Student: What is the target, and where is the binder meant to sit?

Tutor: It is TsaE, a tRNA threonylcarbamoyladenosine biosynthesis protein from the Patescibacteria group. The site covers its N-terminal strand, neighbouring strands, and a nearby helix and loop. All structures and outcomes here come from computation and are untested by experiment.

Student: The target sequence is: MYTVYIMHEVISNSPEETQKYAERIVQALAQIKGTRGTGTIVALQGNLGAGKTVFVKGVAQALGIKETITSPTFVIEKKYTLPAQASWKNLIHIDAYRLESEDELNTLDWSYIATDPNNLIMLEWPEQVGRGVPDRAVWIEFEVVDDTTRKLHIPTSIKLD

Our first reference, the design to beat, is this 63-residue minibinder: MKRKKALVRIDDPDRLARLREKGYKPAGYFVFGEIDERNILYVYSRKTKKLLMEIPLDNVIYR

Predicted structure:
């Protein structure tokens, strides 16, 4: 049996456009939050420089975080407490680049993180921990077109208009 | 034949292994590609854009 998620493509010509898409996506996710009673996971797949961290910055901005967002490549996980008015309590930014398997997620208390409905989780390099990513995760694929242009592939279940 | 961009969960170790042999790295069970109305999944190289594999899918659930 195969599960198929139809994706639609949007084009970004700048970091600012990527961040505007991030805002629209996080707003859509907030509207469907809690339909599953668990953590909200956004899996960000794409090559280095494809816009994954830029997207996370856009999410953080939309949720009222004032801190500088950098990819936690070496520390793997960084947690940000969100303002009281946000739909989640925590933004958790995970960069799995240095992980070699889904078993290494266990060292991060992943089962607690992933199942807490207060958590919005941005997971970069999800292919490194693929079997550890729940089927309910929202996958966004980033494709580099040229120096300024990226394509984002987003599930059609996420309404941007 | 119209093709739509798709993410497909392929829980079949042999098919995932053949994709790896062709130079495609699945994201765990997940494969990006294009699917047509016959439920054939077309998987392309991300580097060269060449077609690597056609995978007929049976027992498909759309979500």
């Amino acid at each position: 049996m195969y599960t198929v998620y139809i994706m639609h493509e949007v084009i970004s010509n700048s970091p600012e456009e990527t961040q505007k898409y991030a805002e629209r996506i996080v707003q859509a996710l907030a509207q469907i939050k809690g339909t599953r009673g668990t953590g909200t996971i956004v899996a960000l797949q794409g090559n280095l420089g494809a816009g994954k961290t830029v997207f996370v910055k856009g999410v953080a901005q939309a949720l009222g975080i004032k801190e500088t967002i950098t990819s936690p490549t070496f520390v793997i996980e960084k947690k940000y407490t969100l303002p009281a008015q946000a739909s989640w309590k925590n933004l958790i930014h995970i960069d799995a680049y240095r992980l070699e398997s889904e078993d290494e997620l266990n060292t991060l208390d992943w089962s607690y993180i992933a199942t807490d409905p207060n958590n919005l989780i941005m997971l970069e390099w999800p292919e490194q921990v693929g079997r550890g990513v729940p089927d309910r995760a929202v996958w966004i694929e980033f494709e580099v077109v040229d120096d300024t242009t990226r394509k984002l592939h987003i599930p059609t279940s996420i309404k941007l208009d | 034949m119209k093709r739509k961009k798709a993410l497909v969960r392929i829980d079949d170790p042999d098919r995932l292994a053949r994709l790896r042999e062709k130079g495609y790295k699945p994201a765990g069970y997940f494969v990006f590609g294009e699917i047509d109305e016959r439920n054939i999944l077309y998987v392309y190289s991300r580097k060269t854009k060449k077609l690597l594999m056609e995978i007929p899918l049976d027992n498909v659930i759309y979500r």

In the binder's first strand, K5 makes a backbone hydrogen bond with target M7 and rests against M7 and H153. Is the K5P variant predicted to bind worse?

Tutor: No, better, and it becomes the reference. Proline keeps the backbone bond and the H153 contact. Having no amide hydrogen, it must bond through its carbonyl, and its ring may steady the strand.

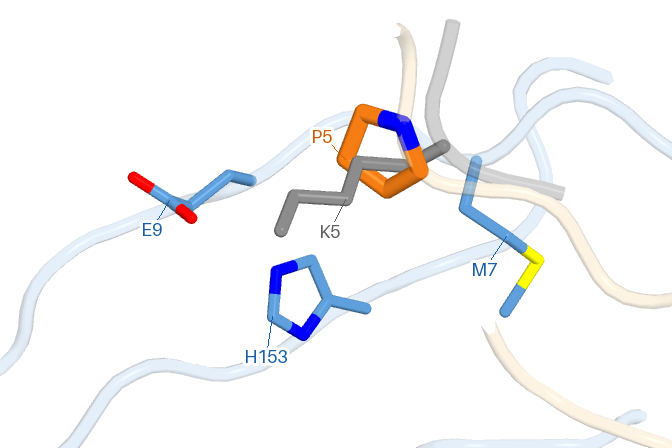
K5P beside target M7, E9 and H153, with the old side chain gray, the new one orange and target residues blue. These views use one predicted model apiece and draw its polar contacts as dashes; a bond that most other predictions lack is treated as absent in the text.

Student: Binder A27, in a loop, lies against target E127 and W139. True or false: with A27G, predicted binding falls below the reference.

Tutor: False; it is about the same, and the reference stays. Glycine only grazes those residues, so the methyl group seems dispensable in this particular design.

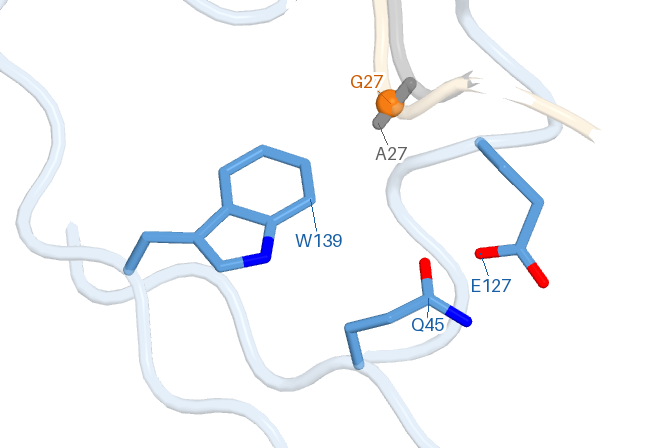
A27G with target Q45, E127 and W139.

Student: Binder P5 meets target M7 and H153, A27 meets E127 and W139, and loop residue K49 forms a salt bridge with E143. Does the model favour or disfavour the complex with P5R/A27K/K49I?

Tutor: It strongly disfavours it. R5 gains a salt bridge to target E141, but K27 misses W139 and I49 has no lasting contact. Those losses may outweigh the gain, though the swaps cannot be judged separately.

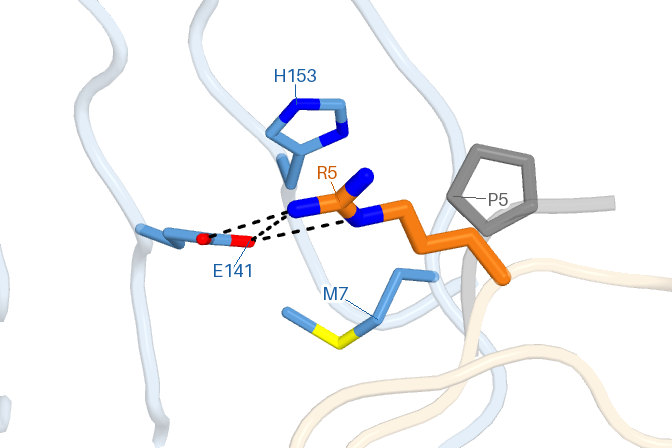
P5R with target M7, E141 and H153.

Student: The binder's loop residue P26 only brushes target E127. Is P26S expected to bind worse?

Tutor: No, they're comparable, so we keep the reference. Serine is just as peripheral, which probably explains the tolerance.

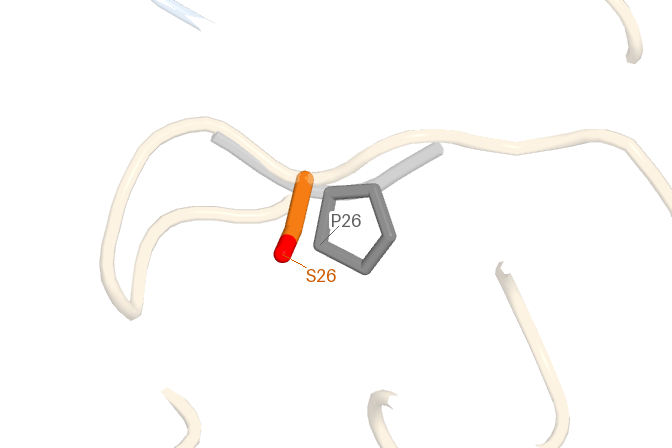
P26S, with no target residue near enough to draw.

Student: Binder Y29, also in that loop, leans on target R131 and hydrogen-bonds to it. True or false: Y29E lowers predicted binding.

Tutor: False; it improves, and Y29E joins the reference. Glutamate might be expected to pair with R131, yet it has no steady partner on the target. Binder R9 also leaves target D135 for the like-charged R131. The contacts don't explain this gain.

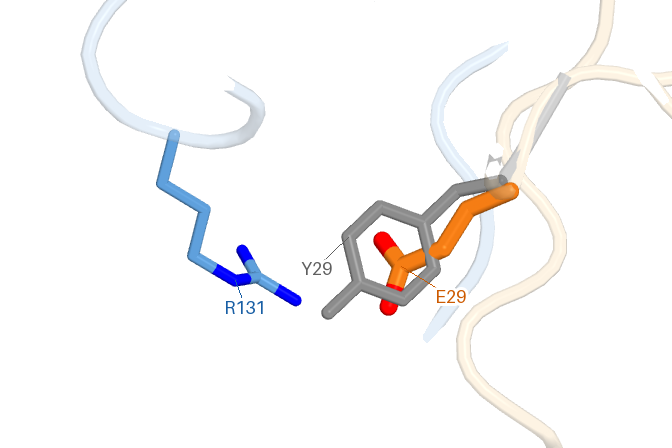
Y29E near target R131, with the old binder laid onto the new pose.

Student: In the binder, helix residue R15 hydrogen-bonds to target Y2, and loop residue G28 skims E127. I61, in the last strand, touches target M1 and pairs backbones with Y2 and V4. Is complex formation predicted to gain or suffer from R15A/G28P/I61T?

Tutor: To suffer. A15 still touches Y2, P28 has no regular contact, and T61 keeps the backbone bonds but loses M1. Reduced nonpolar cover or a stiffer loop could be responsible.

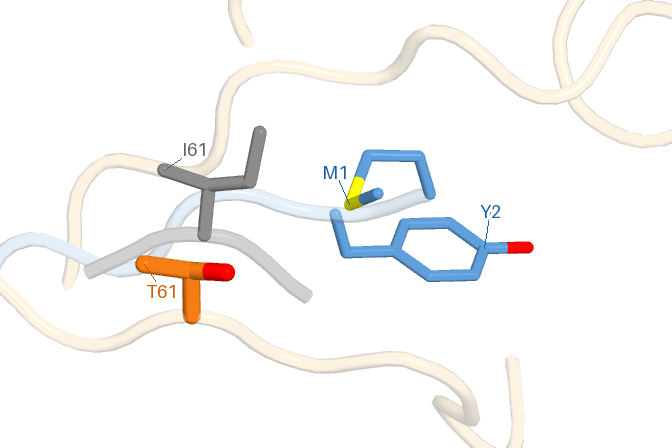
I61T with target M1 and Y2.

Student: Binder R15 still bonds to target Y2. In the binder's second strand, F30 contacts target E127 and W139, and F32 contacts E141 and H153. Is R15L/F30K/F32W a worse binder in the model?

Tutor: No, a better one, and all three swaps carry forward. L15 nestles against Y2, while K30 stays on W139 and forms a salt bridge with target D135, as binder R9 now does again. W32 spreads over target M7, W139, I140 and E141 and hydrogen-bonds to Q45. A broad ring with a polar NH plausibly suits this mixed surface, but the credit belongs to the set.

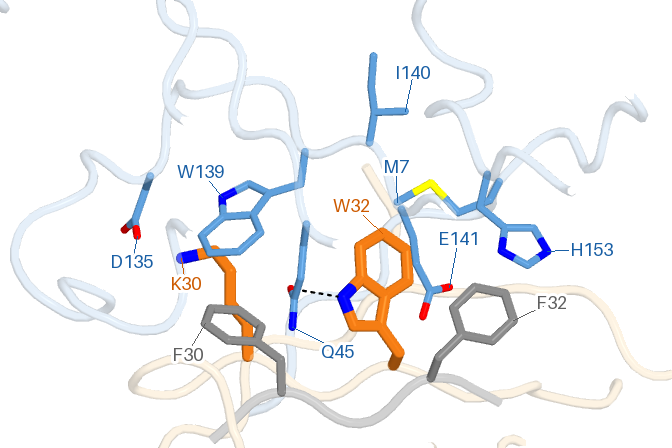
F32W and F30K with target M7, Q45, D135, W139, I140, E141 and H153.

Student: Besides W32 on that patch, the binder has loop residue D58 grazing target Y2, and I61 on M1. True or false: W32R/D58E/I61T weakens predicted binding.

Tutor: True, by a lot. R32 makes salt bridges to target E141 and E143 but abandons M7, W139, I140 and Q45. E58 stays marginal, and T61 again loses M1. The added charge pairs apparently cannot make up for the lost packing.

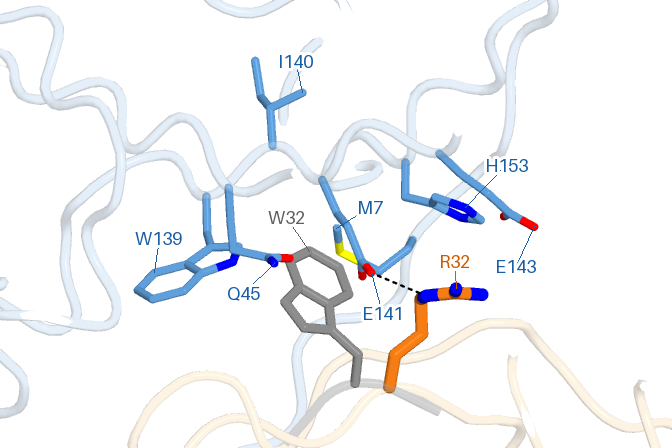
W32R with target M7, Q45, W139, I140, E141, E143 and H153.

Student: Binder A27 touches target E127 and W139 in the current reference too. Does A27G favour or disfavour the modelled complex here?

Tutor: It disfavours it. Glycine again makes only glancing contact, and binder D11 loses a backbone bond to target M1. The contacts don't fully explain the difference from before, but a swap tolerated in one design can be costly in another.

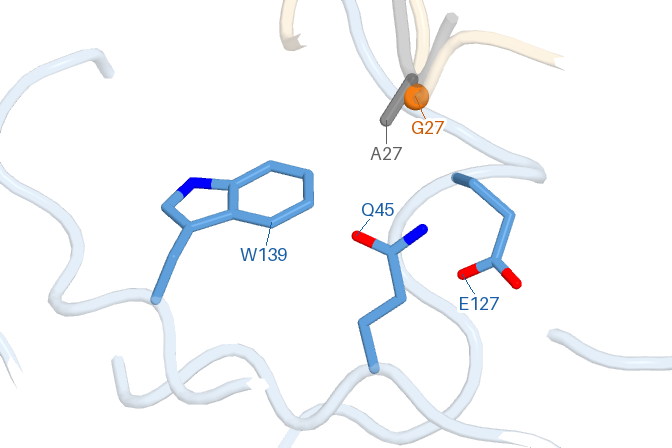
A27G with target Q45, E127 and W139.

Student: Binder L7, in the first strand, pairs backbones with target Y5 and sits against M7 and W139. K30 meets target D135 and W139, and loop residue L57 touches Y2. Is L7W/K30R/L57T predicted to bind worse?

Tutor: Yes, much worse. W7 adds side-chain contact with Y5, R30 adds a bond to the backbone of target V133, and T57 stays on Y2. However, binder W32 loses target Q45, W139 and I140. Perhaps the larger side chains crowd it out.

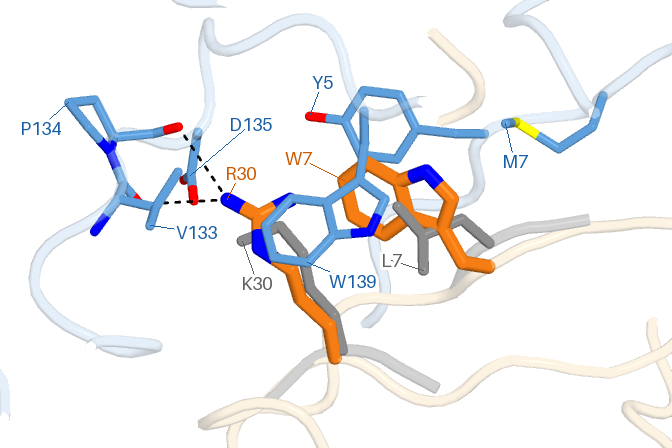
L7W and K30R with target Y5, M7, V133, P134, D135 and W139.

Student: The binder's first-strand R9 bonds to target T3 and forms a salt bridge with D135. In its loops, D12 hydrogen-bonds to target Y2 and K25 hardly reaches Q128. True or false: R9S/D12N/K25Y reduces predicted binding.

Tutor: False; it holds about level, and the reference is unchanged. S9 keeps only the backbone bond to T3, N12 still bonds to Y2, and Y25 finds no stable contact. R9's salt bridge looks optional, perhaps because binder K30 also serves D135.

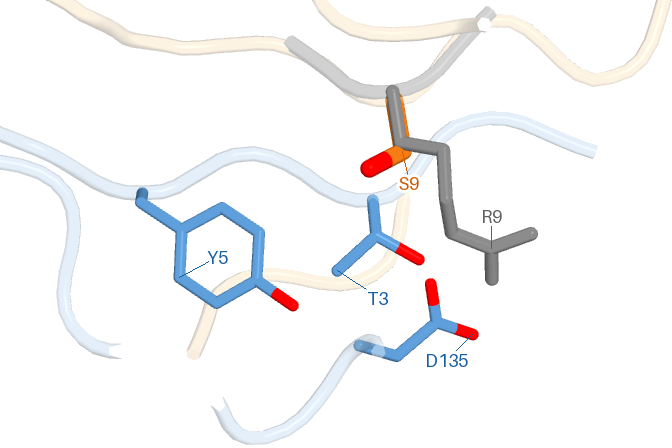
R9S with target T3, Y5 and D135.

Student: Take binder R9 and D12 with those same partners, and A27 against target E127 and W139. Is the complex expected to be favoured by R9Y/D12I/A27L?

Tutor: No, heavily disfavoured. Y9 lies on target Y5 and D135 and bonds to the D135 backbone, I12 touches Y2 without a hydrogen bond, and L27 keeps alanine's partners. Binder K30 loses its salt bridge too, and W32 loses target I140. The extra bulk may disturb these neighbours, leaving D135's charge unpaired.

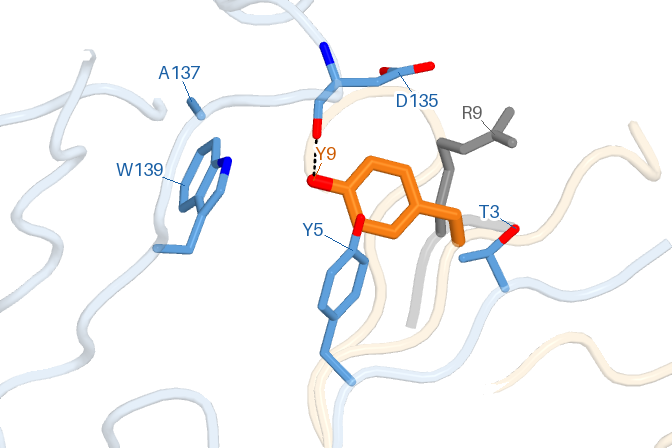
R9Y with target T3, Y5, D135, A137 and W139.

Student: Binder L7 lies against target M7 and W139. Is L7A alone predicted to bind worse?

Tutor: Yes, far worse. The model cannot place this variant reliably, so there are no new contacts to trust. Leucine probably fills a nonpolar space that alanine leaves empty.

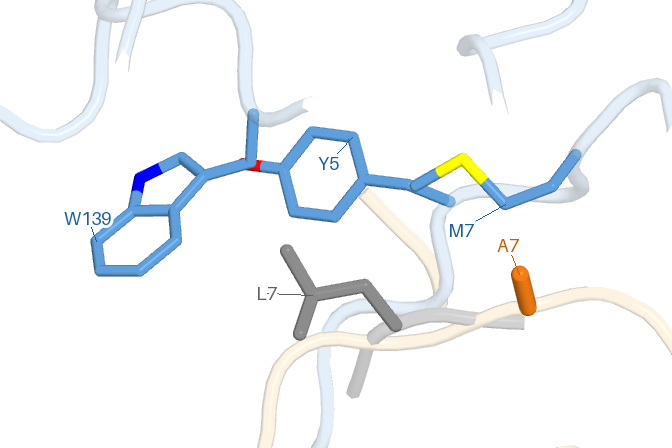
L7A with target Y5, M7 and W139, the variant laid onto the earlier design's pose.

Student: Beside that leucine, binder A6 skims target V4 through M7. The terminal R63 lies along target T3 and Y5 and pairs backbones with V4. True or false: A6V/L7K/R63M hurts predicted binding.

Tutor: True, severely. V6 gains contact with target V4, Y5 and I6, and M63 keeps arginine's partners. K7 reaches Y5, M7 and W139, but brings a charge among nonpolar groups. That is a likely cost, though this variant doesn't isolate it.

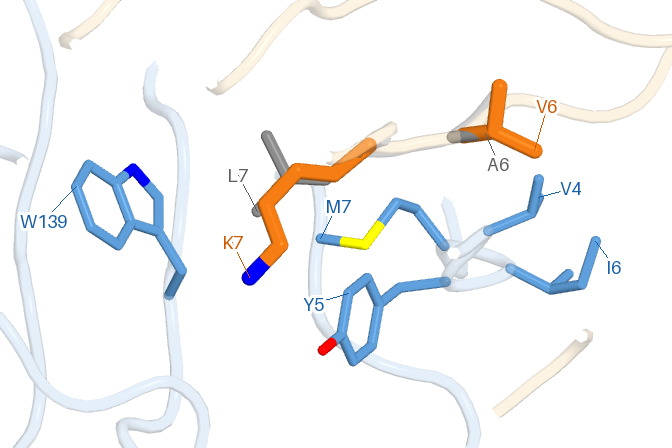
L7K and A6V with target V4, Y5, I6, M7 and W139.

Student: With binder R63 on target T3, V4 and Y5, does R63F favour or disfavour the computed complex?

Tutor: It disfavours it. Phenylalanine keeps the same partners, so the contacts offer no explanation. A charged side chain may simply suit the end of the chain better than a nonpolar one.

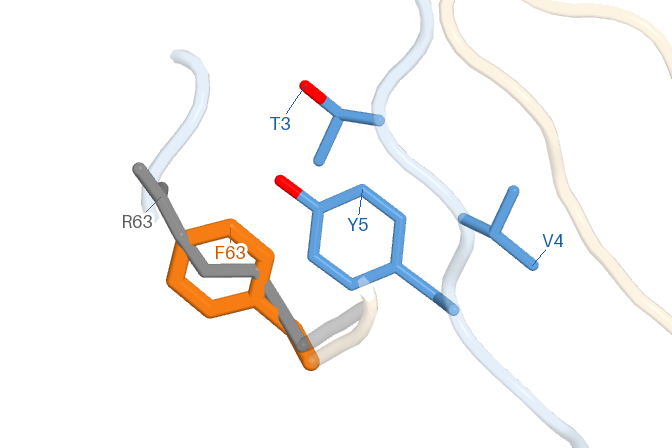
R63F with target T3, V4 and Y5.

Student: Binder W32 covers target M7, W139, I140 and E141 and bonds to Q45. Is W32V expected to bind worse?

Tutor: Yes, worse. Valine reaches only E141. This single swap supports the idea that tryptophan's breadth, and perhaps its hydrogen bond, matter here.

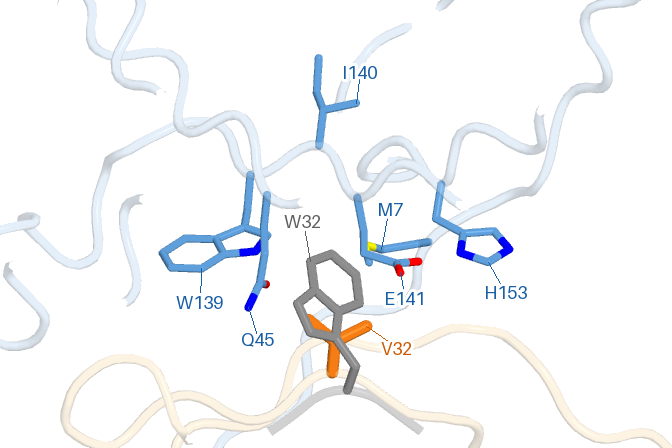
W32V with target M7, Q45, W139, I140, E141 and H153.

Student: Which design comes out best overall?

Tutor: K5P/R15L/Y29E/F30K/F32W, which has a confidently modelled interface and is predicted to bind far better than the start. Its sequence is: MKRKPALVRIDDPDLLARLREKGYKPAGEKVWGEIDERNILYVYSRKTKKLLMEIPLDNVIYR

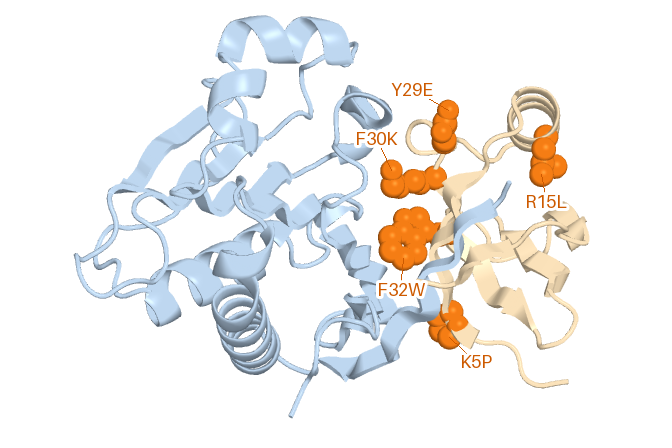
The final complex, with the target pale blue, the binder pale orange and side chains that differ from the start as orange spheres.

Student: So what does this target want from a binder?

Tutor: The predictions favour backbone pairing along the target's N-terminal strand, through binder positions 5, 7, 9 and 11 on one side and 59, 61 and 63 on the other. They favour leucine at 7 and tryptophan at 32, together covering target M7 and W139, along with proline at 5, alanine at 27, glutamate at 29 and arginine at 63.

With less certainty, since these swaps come in groups, they favour lysine at 30 for target D135, lysine at 49 for E143, leucine at 15 against Y2 and isoleucine at 61 against M1. Binder positions 25 and 26 look tolerant.

They argue against a smaller side chain at 7 or 32, and probably against charge at either, extra bulk around target W139, or trading nonpolar packing for more salt bridges.